Mutating an antibody against a Spiroplasma helix-turn-helix protein

The starting design was an antibody Fv that sat across a mostly helical face of its target, a helix-turn-helix domain-containing protein from Spiroplasma. Heavy CDR3 laid hydrophobic side chains along the middle of the site, flanked by the other two heavy loops and light CDR1.

Target sequence: MNFENLKKLKNEQFYRYFGIKRFHFDEMLTKLIEIENLKKTKGRKYKLSVEERLMMTLVYWKEYYTFFQMSIKYKMSASSCFRNITWAENKLSDDKDYQFLKKNINQKLRKNKKI

Starting design: VH: EVQLVESGGGLVQPGGSLRLSCAASGFDFEDYYMNWVRQAPGKGLEWVGEIRSKSLGSTTHYAESVKGRFTISRDDSKNSLYLQMNSLKTEDTAVYYCARFSRVLYLFPTDEYYKDPWGQGTTVTVSS VL: DIVMTQTPLSLSVTPGQPASISCKSSQSLFLYKDYNYLNWVLQKPGQSPQRLIYEASNRASGVPDRFSGSGSGTDFTLKISRVEAEDVGVYYCMQLKSNITFGQGTKLEIK

Modelled complex:
Amino acid sequence: MNFENLKKLKNEQFYRYFGIKRFHFDEMLTKLIEIENLKKTKGRKYKLSVEERLMMTLVYWKEYYTFFQMSIKYKMSASSCFRNITWAENKLSDDKDYQFLKKNINQKLRKNKKI
Amino acid sequence: EVQLVESGGGLVQPGGSLRLSCAASGFDFEDYYMNWVRQAPGKGLEWVGEIRSKSLGSTTHYAESVKGRFTISRDDSKNSLYLQMNSLKTEDTAVYYCARFSRVLYLFPTDEYYKDPWGQGTTVTVSS
Amino acid sequence: DIVMTQTPLSLSVTPGQPASISCKSSQSLFLYKDYNYLNWVLQKPGQSPQRLIYEASNRASGVPDRFSGSGSGTDFTLKISRVEAEDVGVYYCMQLKSNITFGQGTKLEIK
Repeated sequence: MNFENLKKLKNEQFYRYFGIKRFHFDEMLTKLIEIENLKKTKGRKYKLSVEERLMMTLVYWKEYYTFFQMSIKYKMSASSCFRNITWAENKLSDDKDYQFLKKNINQKLRKNKKI
Repeated sequence: EVQLVESGGGLVQPGGSLRLSCAASGFDFEDYYMNWVRQAPGKGLEWVGEIRSKSLGSTTHYAESVKGRFTISRDDSKNSLYLQMNSLKTEDTAVYYCARFSRVLYLFPTDEYYKDPWGQGTTVTVSS
Repeated sequence: DIVMTQTPLSLSVTPGQPASISCKSSQSLFLYKDYNYLNWVLQKPGQSPQRLIYEASNRASGVPDRFSGSGSGTDFTLKISRVEAEDVGVYYCMQLKSNITFGQGTKLEIK
């Protein structure tokens, strides 16, 4: 899937693709970027941008892909997929304000899967 | 069409209370932060406070000048924003606007989500 | 709170001439790439405020291309390449990084 094409989705299409509303994606992304901005010394260098890492993580949650399946989809090693997805999950799970958002998003994603 | 309409302004004595309402239409109200901004006669804009989206627990933040006296709430089922003002002071005299501001990054620009509408305002006068 | 300082506080401009308004913040408003937590707002006489520029440099829908925003970090500029009579009003910069604050406003008048 081309990341540029995902950025151009209409709001309804975005929701059907990721299982969350675009506004909630933007909230999560803004928080992740703010966390990155607070770092004085950069840690591990990631090939994917913050927004691309979040998109990959949401696809992983929604589709229940294995890291191997993600590696084929994104043309990168399974360990790289693991690092990108784990990064986003760890940053969001450590923030009390965003734990509430993450819980609601996970519940919505599971409801969509049951249908 | 996205619209915000304030009501509930009026004349009140110092120490009194007043409740403002803002009726929203044309967008998914529960998904957005909502704000109150005021403008004293002949003065500039002053932010009063915000209430965050339902997904963020509808948490609130206030300007220091109103903290402890004003309470922002929302009723997402009625698409309504409220400002409860207690212990009013003469310096609270202003036109009060409700406004939708997004604090989030707009990497996916769609003008529909990011219009940032303002209401027409409702006047609160605090005088003895 | 982040203090927003506008200069000048008043402008008197001959129609067709350019105008420029400066806004400085007490803390960096930089977020990501070319995105900053800064909007420009116009309040025309007798009207509610309306957004002109978001994220420092993006024109809101329906805003003429004679309006442009620039800057990053702590220093921002709003430019009007050719002032028209309909541009009169008070221009505010506002930051959205923390508790929202506005600049003092710049009143634009026609000579």

Numbering runs sequentially along each chain and follows no antibody scheme. At the centre, heavy V104, L107 and F108 covered a surface that included target F23, F25 and L29. Around them, salt bridges joined heavy D31 to target K21, heavy R52 to target D97, and light K33 to target E51. All structures and outcomes here are computed predictions, unverified by experiment.

The first mutant was heavy L56->F/P109->S. Heavy L56, in CDR2, rested against target E27, Y98 and L101, while P109, in CDR3, had no stable contact. When the pair was introduced into the starting design, predicted binding held steady. The phenylalanine met the same three residues and the serine found no partner, so the extra bulk apparently added little. The starting design remained the running best.

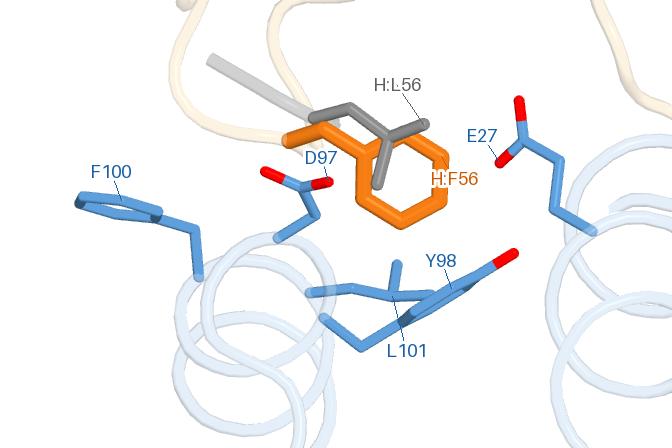
Heavy L56->F near target E27, Y98 and L101, with the old side chain gray, the new one orange and target residues blue. Throughout, dashed lines are the polar contacts of just the one model drawn; some don't hold up in repeat predictions, and the text doesn't count them.

Next came heavy K115->E with light F30->Y. The lysine, in CDR3, made no lasting contact, and the phenylalanine, in CDR1, only brushed target N37. With these mutations, predicted binding weakened. The antibody could not be placed with confidence, so there were no contacts to explain the loss.

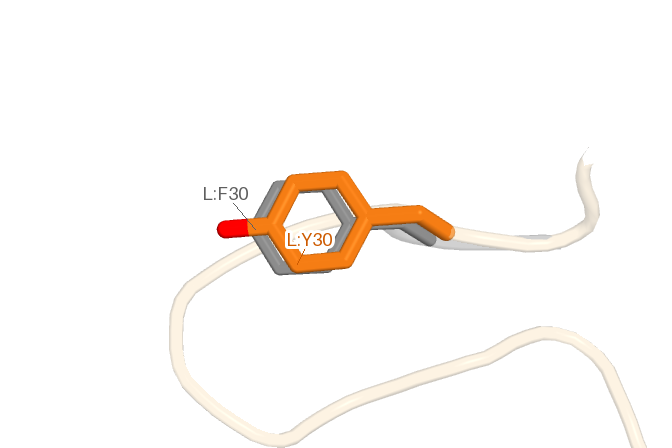
Light F30->Y, with no target residue close enough to draw.

Heavy L107->Y was paired with light I100->P. The leucine lay against target L29 and E51, while the isoleucine, in light CDR3, had no regular partner. With both in place, the binder was predicted to outbind the running best, and both were carried forward. Heavy Y107 kept the leucine's contacts, reached target K7, and hydrogen-bonded to target E51 and, through the backbone, D26. Heavy R103 also gained a salt bridge to target E34. A ring with a polar tip plausibly suited this partly greasy, partly charged patch, though the proline may have contributed indirectly.

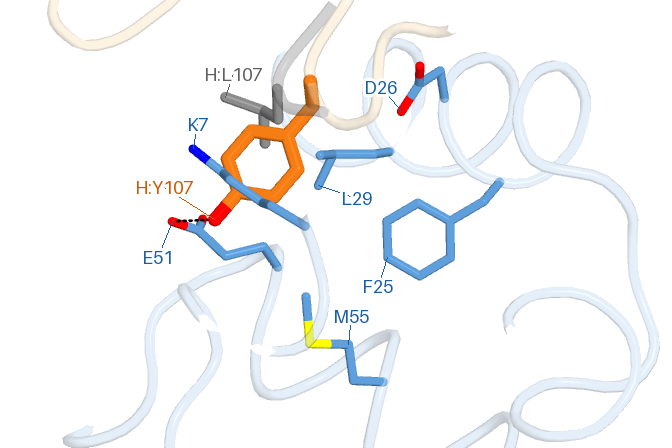
Heavy L107->Y among target K7, D26, L29 and E51.

Heavy T110->V/Y113->A altered two CDR3 residues. The threonine leaned on target R22, and the tyrosine lay against target F23 and hydrogen-bonded to its backbone. When these were introduced into the running best, modelled binding was greatly weakened. No reliable binding position emerged. Losing the tyrosine's ring and hydroxyl was a plausible cause, but the threonine's hydroxyl went too.

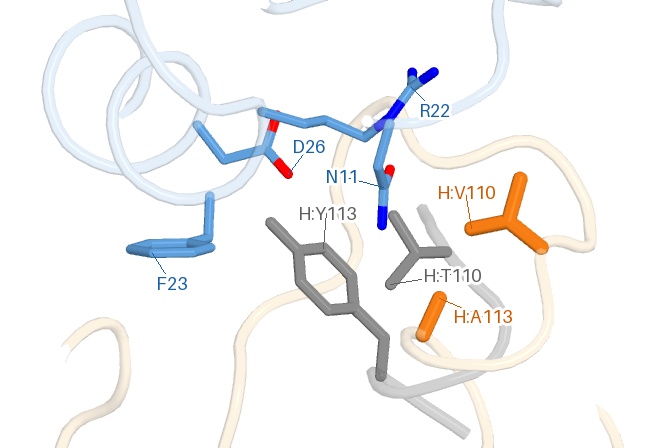
Heavy T110->V/Y113->A beside target N11, R22, F23 and D26.

In heavy L56->F/F108->N, the leucine had touched target E27, Y98 and L101. Heavy F108 had nestled among target K7, F14, F25 and M55, with a backbone hydrogen bond to D26. Predicted binding after these mutations deteriorated sharply. Heavy N108 only grazed target K10, and the antibody shifted, with heavy F56 adding target H24 and D97. Since L56->F had been tolerated earlier, the likelier cause was replacing a ring in a hydrophobic pocket with a small polar amide.

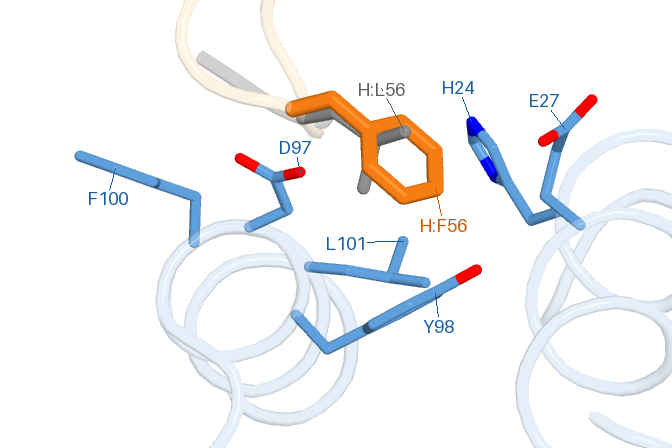
Heavy L56->F with target H24, E27, D97, Y98 and L101.

Heavy L56->F/L105->I combined the same CDR2 swap with a mutation at a CDR3 leucine that made a backbone hydrogen bond to target T30. Once assessed, the mutant was predicted to perform like the running best, and it was not kept. Heavy F56 traded target L101 for F100. Heavy I105 retained the hydrogen bond, as might be expected of a backbone interaction.

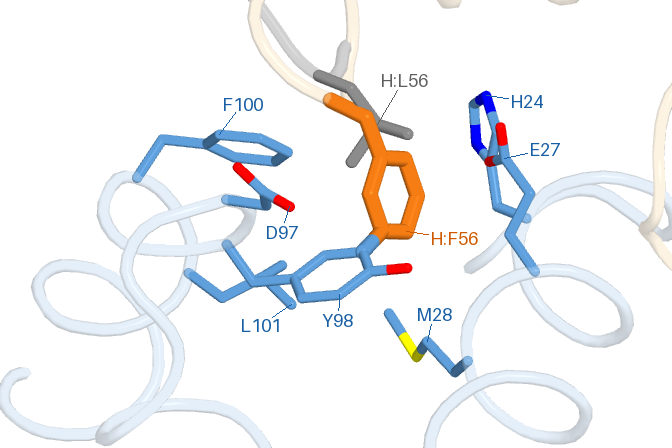
Heavy L56->F alongside target E27, Y98, F100 and L101.

Heavy S53->G/P109->S replaced a CDR2 serine that hydrogen-bonded to target E27 and a proline that skimmed target R22. When the pair was introduced into the running best, predicted binding improved, and this mutant took its place. The glycine had no steady contact, but heavy S109 made both backbone and side-chain hydrogen bonds to target D26. Serine offers a backbone NH and a hydroxyl that proline lacks, both well suited to a carboxylate. It had found no partner in the first mutant, however, so any benefit may have depended on the mutations made since, including the glycine.

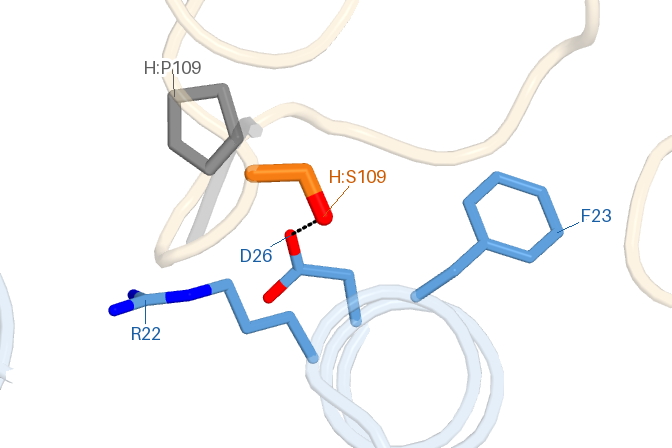
Heavy P109->S next to target R22, F23 and D26.

Heavy Y33->R with light L31->Y changed both CDR1 loops. The tyrosine sat against target F23 and E27, while the leucine touched target I33 and made a backbone hydrogen bond to N37. With these mutations, computed binding weakened substantially. Light Y31 preserved the leucine's contacts, but heavy R33 hardly reached target E27. The lost aromatic packing probably mattered, and placing a positive charge near a glutamate produced no salt bridge in return.

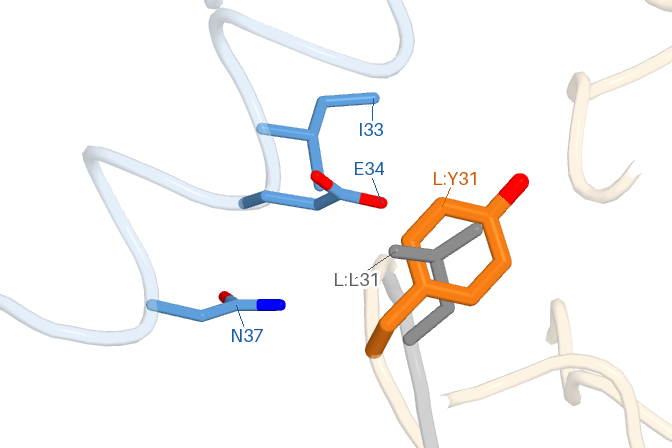
Light L31->Y beside target I33, E34 and N37.

Heavy L56->Y/L105->I revisited two leucines, the first now against target E27, D97 and Y98, the second still bonded to target T30. With both mutations in place, the binder appeared in the model to outbind the running best, and both were retained. Heavy Y56 kept the packing and added a hydrogen bond to target D95. Heavy I105 picked up target L29, and heavy Y107 and F108 reached target F3. The similar pairing with phenylalanine had been neutral, which suggested a role for the hydroxyl, although the background had also changed.

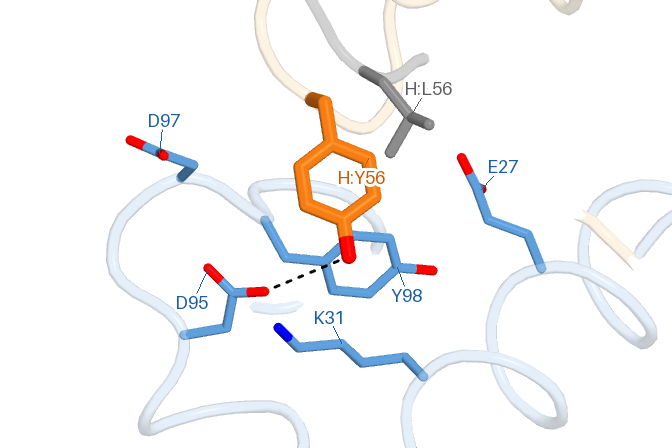
Heavy L56->Y among target E27, D95, D97 and Y98.

Heavy Y32->T/R103->N replaced a CDR1 ring resting on target F23 and the CDR3 arginine paired with target E34. When these were introduced into the running best, predicted binding was left essentially unchanged, and neither was adopted. Both shorter side chains made only glancing contacts. New packing elsewhere, including heavy Y114 on target F23 and heavy F108 on target R22, may have compensated.

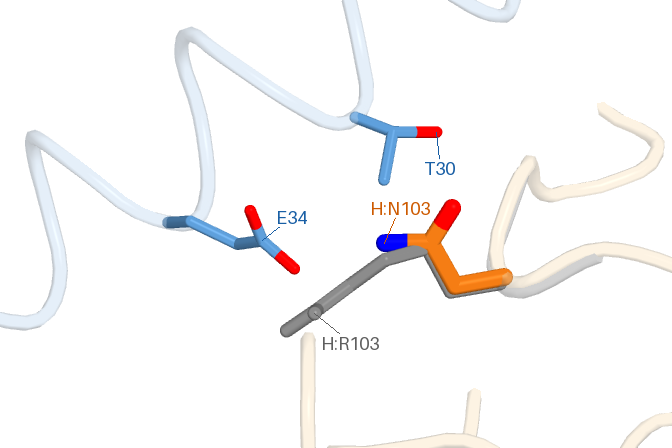
Heavy R103->N near target T30 and E34.

Heavy G57->L came with light Y32->W. The CDR2 glycine lay just within reach of target D97 and Q99, while the tyrosine pressed on target I33 and E51 and hydrogen-bonded to the latter. Modelled binding after these mutations remained comparable, so the running best stood. The leucine met target Q99 and the tryptophan added target L29. Those gains were perhaps offset by losing the hydrogen bond and the contact between heavy F108 and target M55.

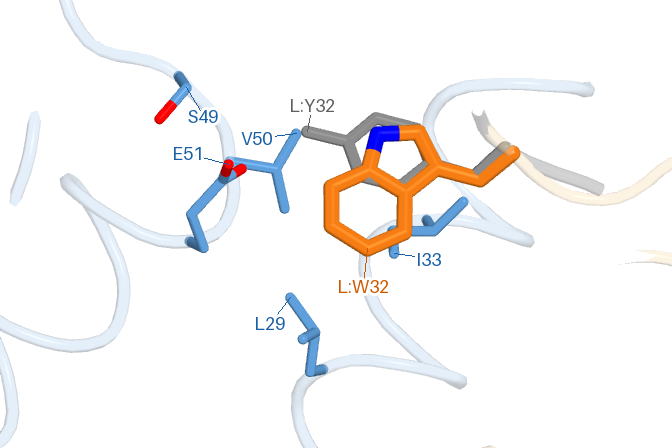
Light Y32->W with target L29, I33 and E51.

Another mutant joined heavy Y113->K to light L31->P. By now the tyrosine only brushed target N11, R22 and F23, and the leucine still engaged target I33 and N37. On assessment, the binder was predicted to underperform the running best. The lysine found no stable partner, and the proline kept the backbone bond but lost target I33. Heavy Y33 also lost its hydrogen bond to target E27, so either mutation may have disturbed the wider fit.

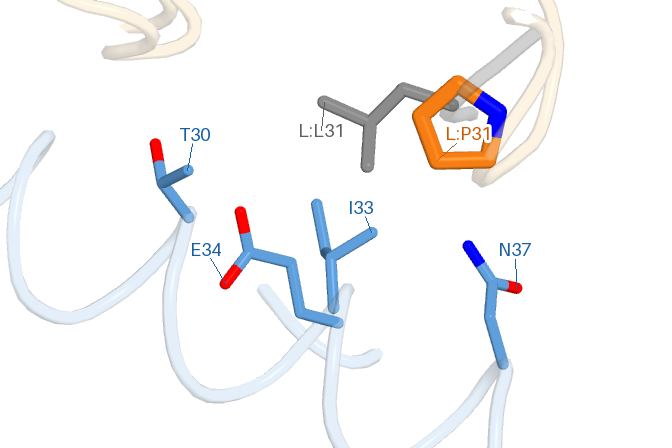
Light L31->P near target T30, I33, E34 and N37.

In heavy D31->Y/Y107->M, the CDR1 aspartate had formed a salt bridge with target K21 and a hydrogen bond with H24. The tyrosine had fitted against target F3, F25, L29, E51 and M55. When the pair was introduced into the running best, predicted binding declined steeply. Heavy Y31 touched the same neighbours without either polar bond, heavy M107 missed target F25 and M55, and heavy Y33 let go of target E27. Lost charge pairing and thinner central packing could both have contributed.

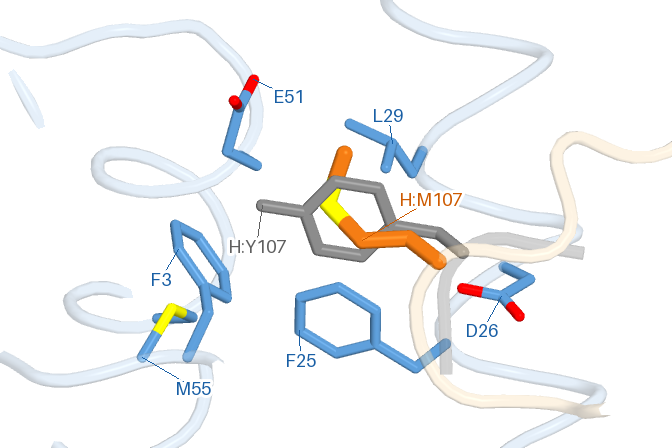
Heavy Y107->M among target F3, F25, L29, E51 and M55.

Heavy Y107->W/Y113->N enlarged that same central ring and shortened the residue skimming target N11, R22 and F23. With these mutations, binding was expected to weaken. The tryptophan kept target D26 and L29 and gained I33 and a hydrogen bond to T30, but left F3, F25, E51 and M55. It may have been too large for the tyrosine's niche, though the asparagine, which only grazed target R22, could have shared the blame.

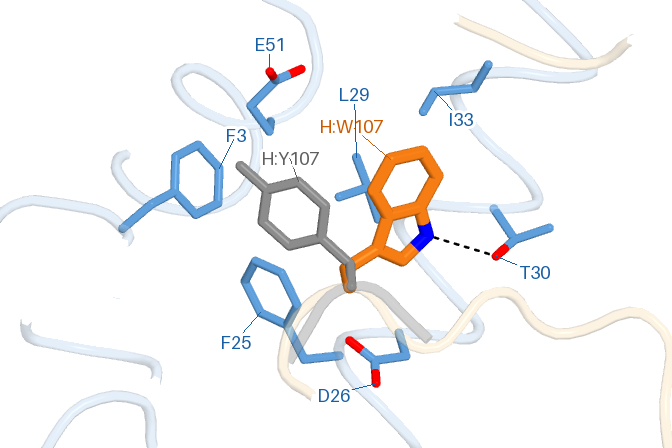
Heavy Y107->W with target F25, D26, L29, T30 and I33.

Heavy Y106->N was combined with light Y32->L. The heavy CDR3 tyrosine scarcely met target D26, whereas the light one lay on target I33 and hydrogen-bonded to E51. With both mutations in place, the binder was predicted to fall far short of the running best. Its placement was too uncertain to read contacts from. Leucine could not have supplied that hydrogen bond, but neither had the tolerated tryptophan, so losing one or both aromatic rings seemed a likelier reason.

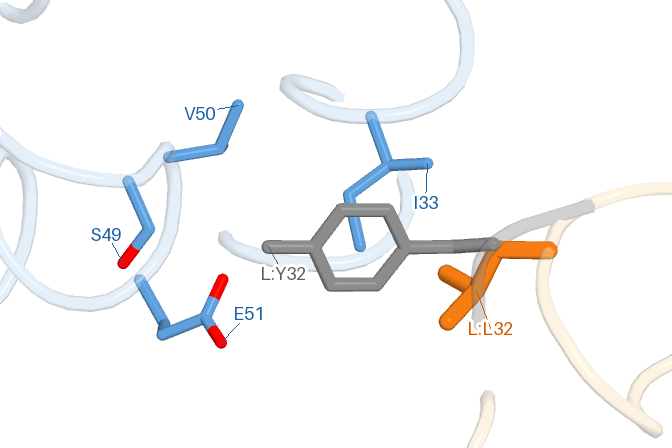
Light Y32->L beside target I33, S49, V50 and E51.

Heavy Y106->W/Y113->F swapped two lightly engaged tyrosines for other aromatics, the first near target D26 and the second near target N11, R22 and F23. When these were introduced into the running best, computed binding was severely weakened. Both new rings stayed at the margin, and heavy F108 lost target F3. Such small contact changes did not explain so large a drop, though the tyrosines may have helped shape the loop.

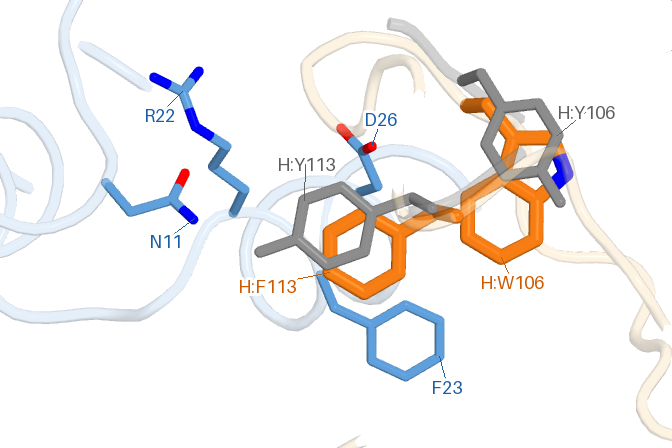
Heavy Y106->W/Y113->F near target N11, R22, F23 and D26.

The best design overall carried heavy S53->G/L56->Y/L105->I/L107->Y/P109->S and light I100->P. It was predicted to bind far better than the start, with a confidently modelled interface.

Final design: VH: EVQLVESGGGLVQPGGSLRLSCAASGFDFEDYYMNWVRQAPGKGLEWVGEIRGKSYGSTTHYAESVKGRFTISRDDSKNSLYLQMNSLKTEDTAVYYCARFSRVIYYFSTDEYYKDPWGQGTTVTVSS VL: DIVMTQTPLSLSVTPGQPASISCKSSQSLFLYKDYNYLNWVLQKPGQSPQRLIYEASNRASGVPDRFSGSGSGTDFTLKISRVEAEDVGVYYCMQLKSNPTFGQGTKLEIK

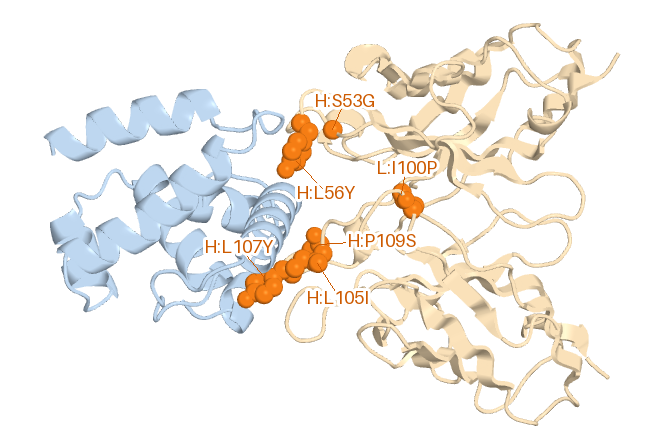
The final complex, with the target pale blue, the binder pale orange and side chains that differ from the start as orange spheres.

Against this target, the predictions favoured an aromatic centre: phenylalanine at heavy 108 in the pocket lined by target F3, L6, F14, F18, F25 and M55, and tyrosine at heavy 107 beside it. Heavy V104 and I105 extended the hydrophobic packing. Around that centre, the favoured design offered hydroxyls to acidic residues, with heavy S109 on target D26, heavy Y33 and S55 on target E27, heavy Y56 on target D95, and light Y32 on target E51. Heavy D31 supplied a negative charge for target K21, and light L31 covered target I33.

The predictions disfavoured mutants with a small polar residue at heavy 108, methionine or tryptophan at heavy 107, or no ring at heavy 33 or light 32. Mutations came in pairs, so each assignment remained an inference. Every mutant that replaced heavy Y106 or Y113 also fared worse, which argued for keeping those tyrosines even though they hardly touched the target in the final design.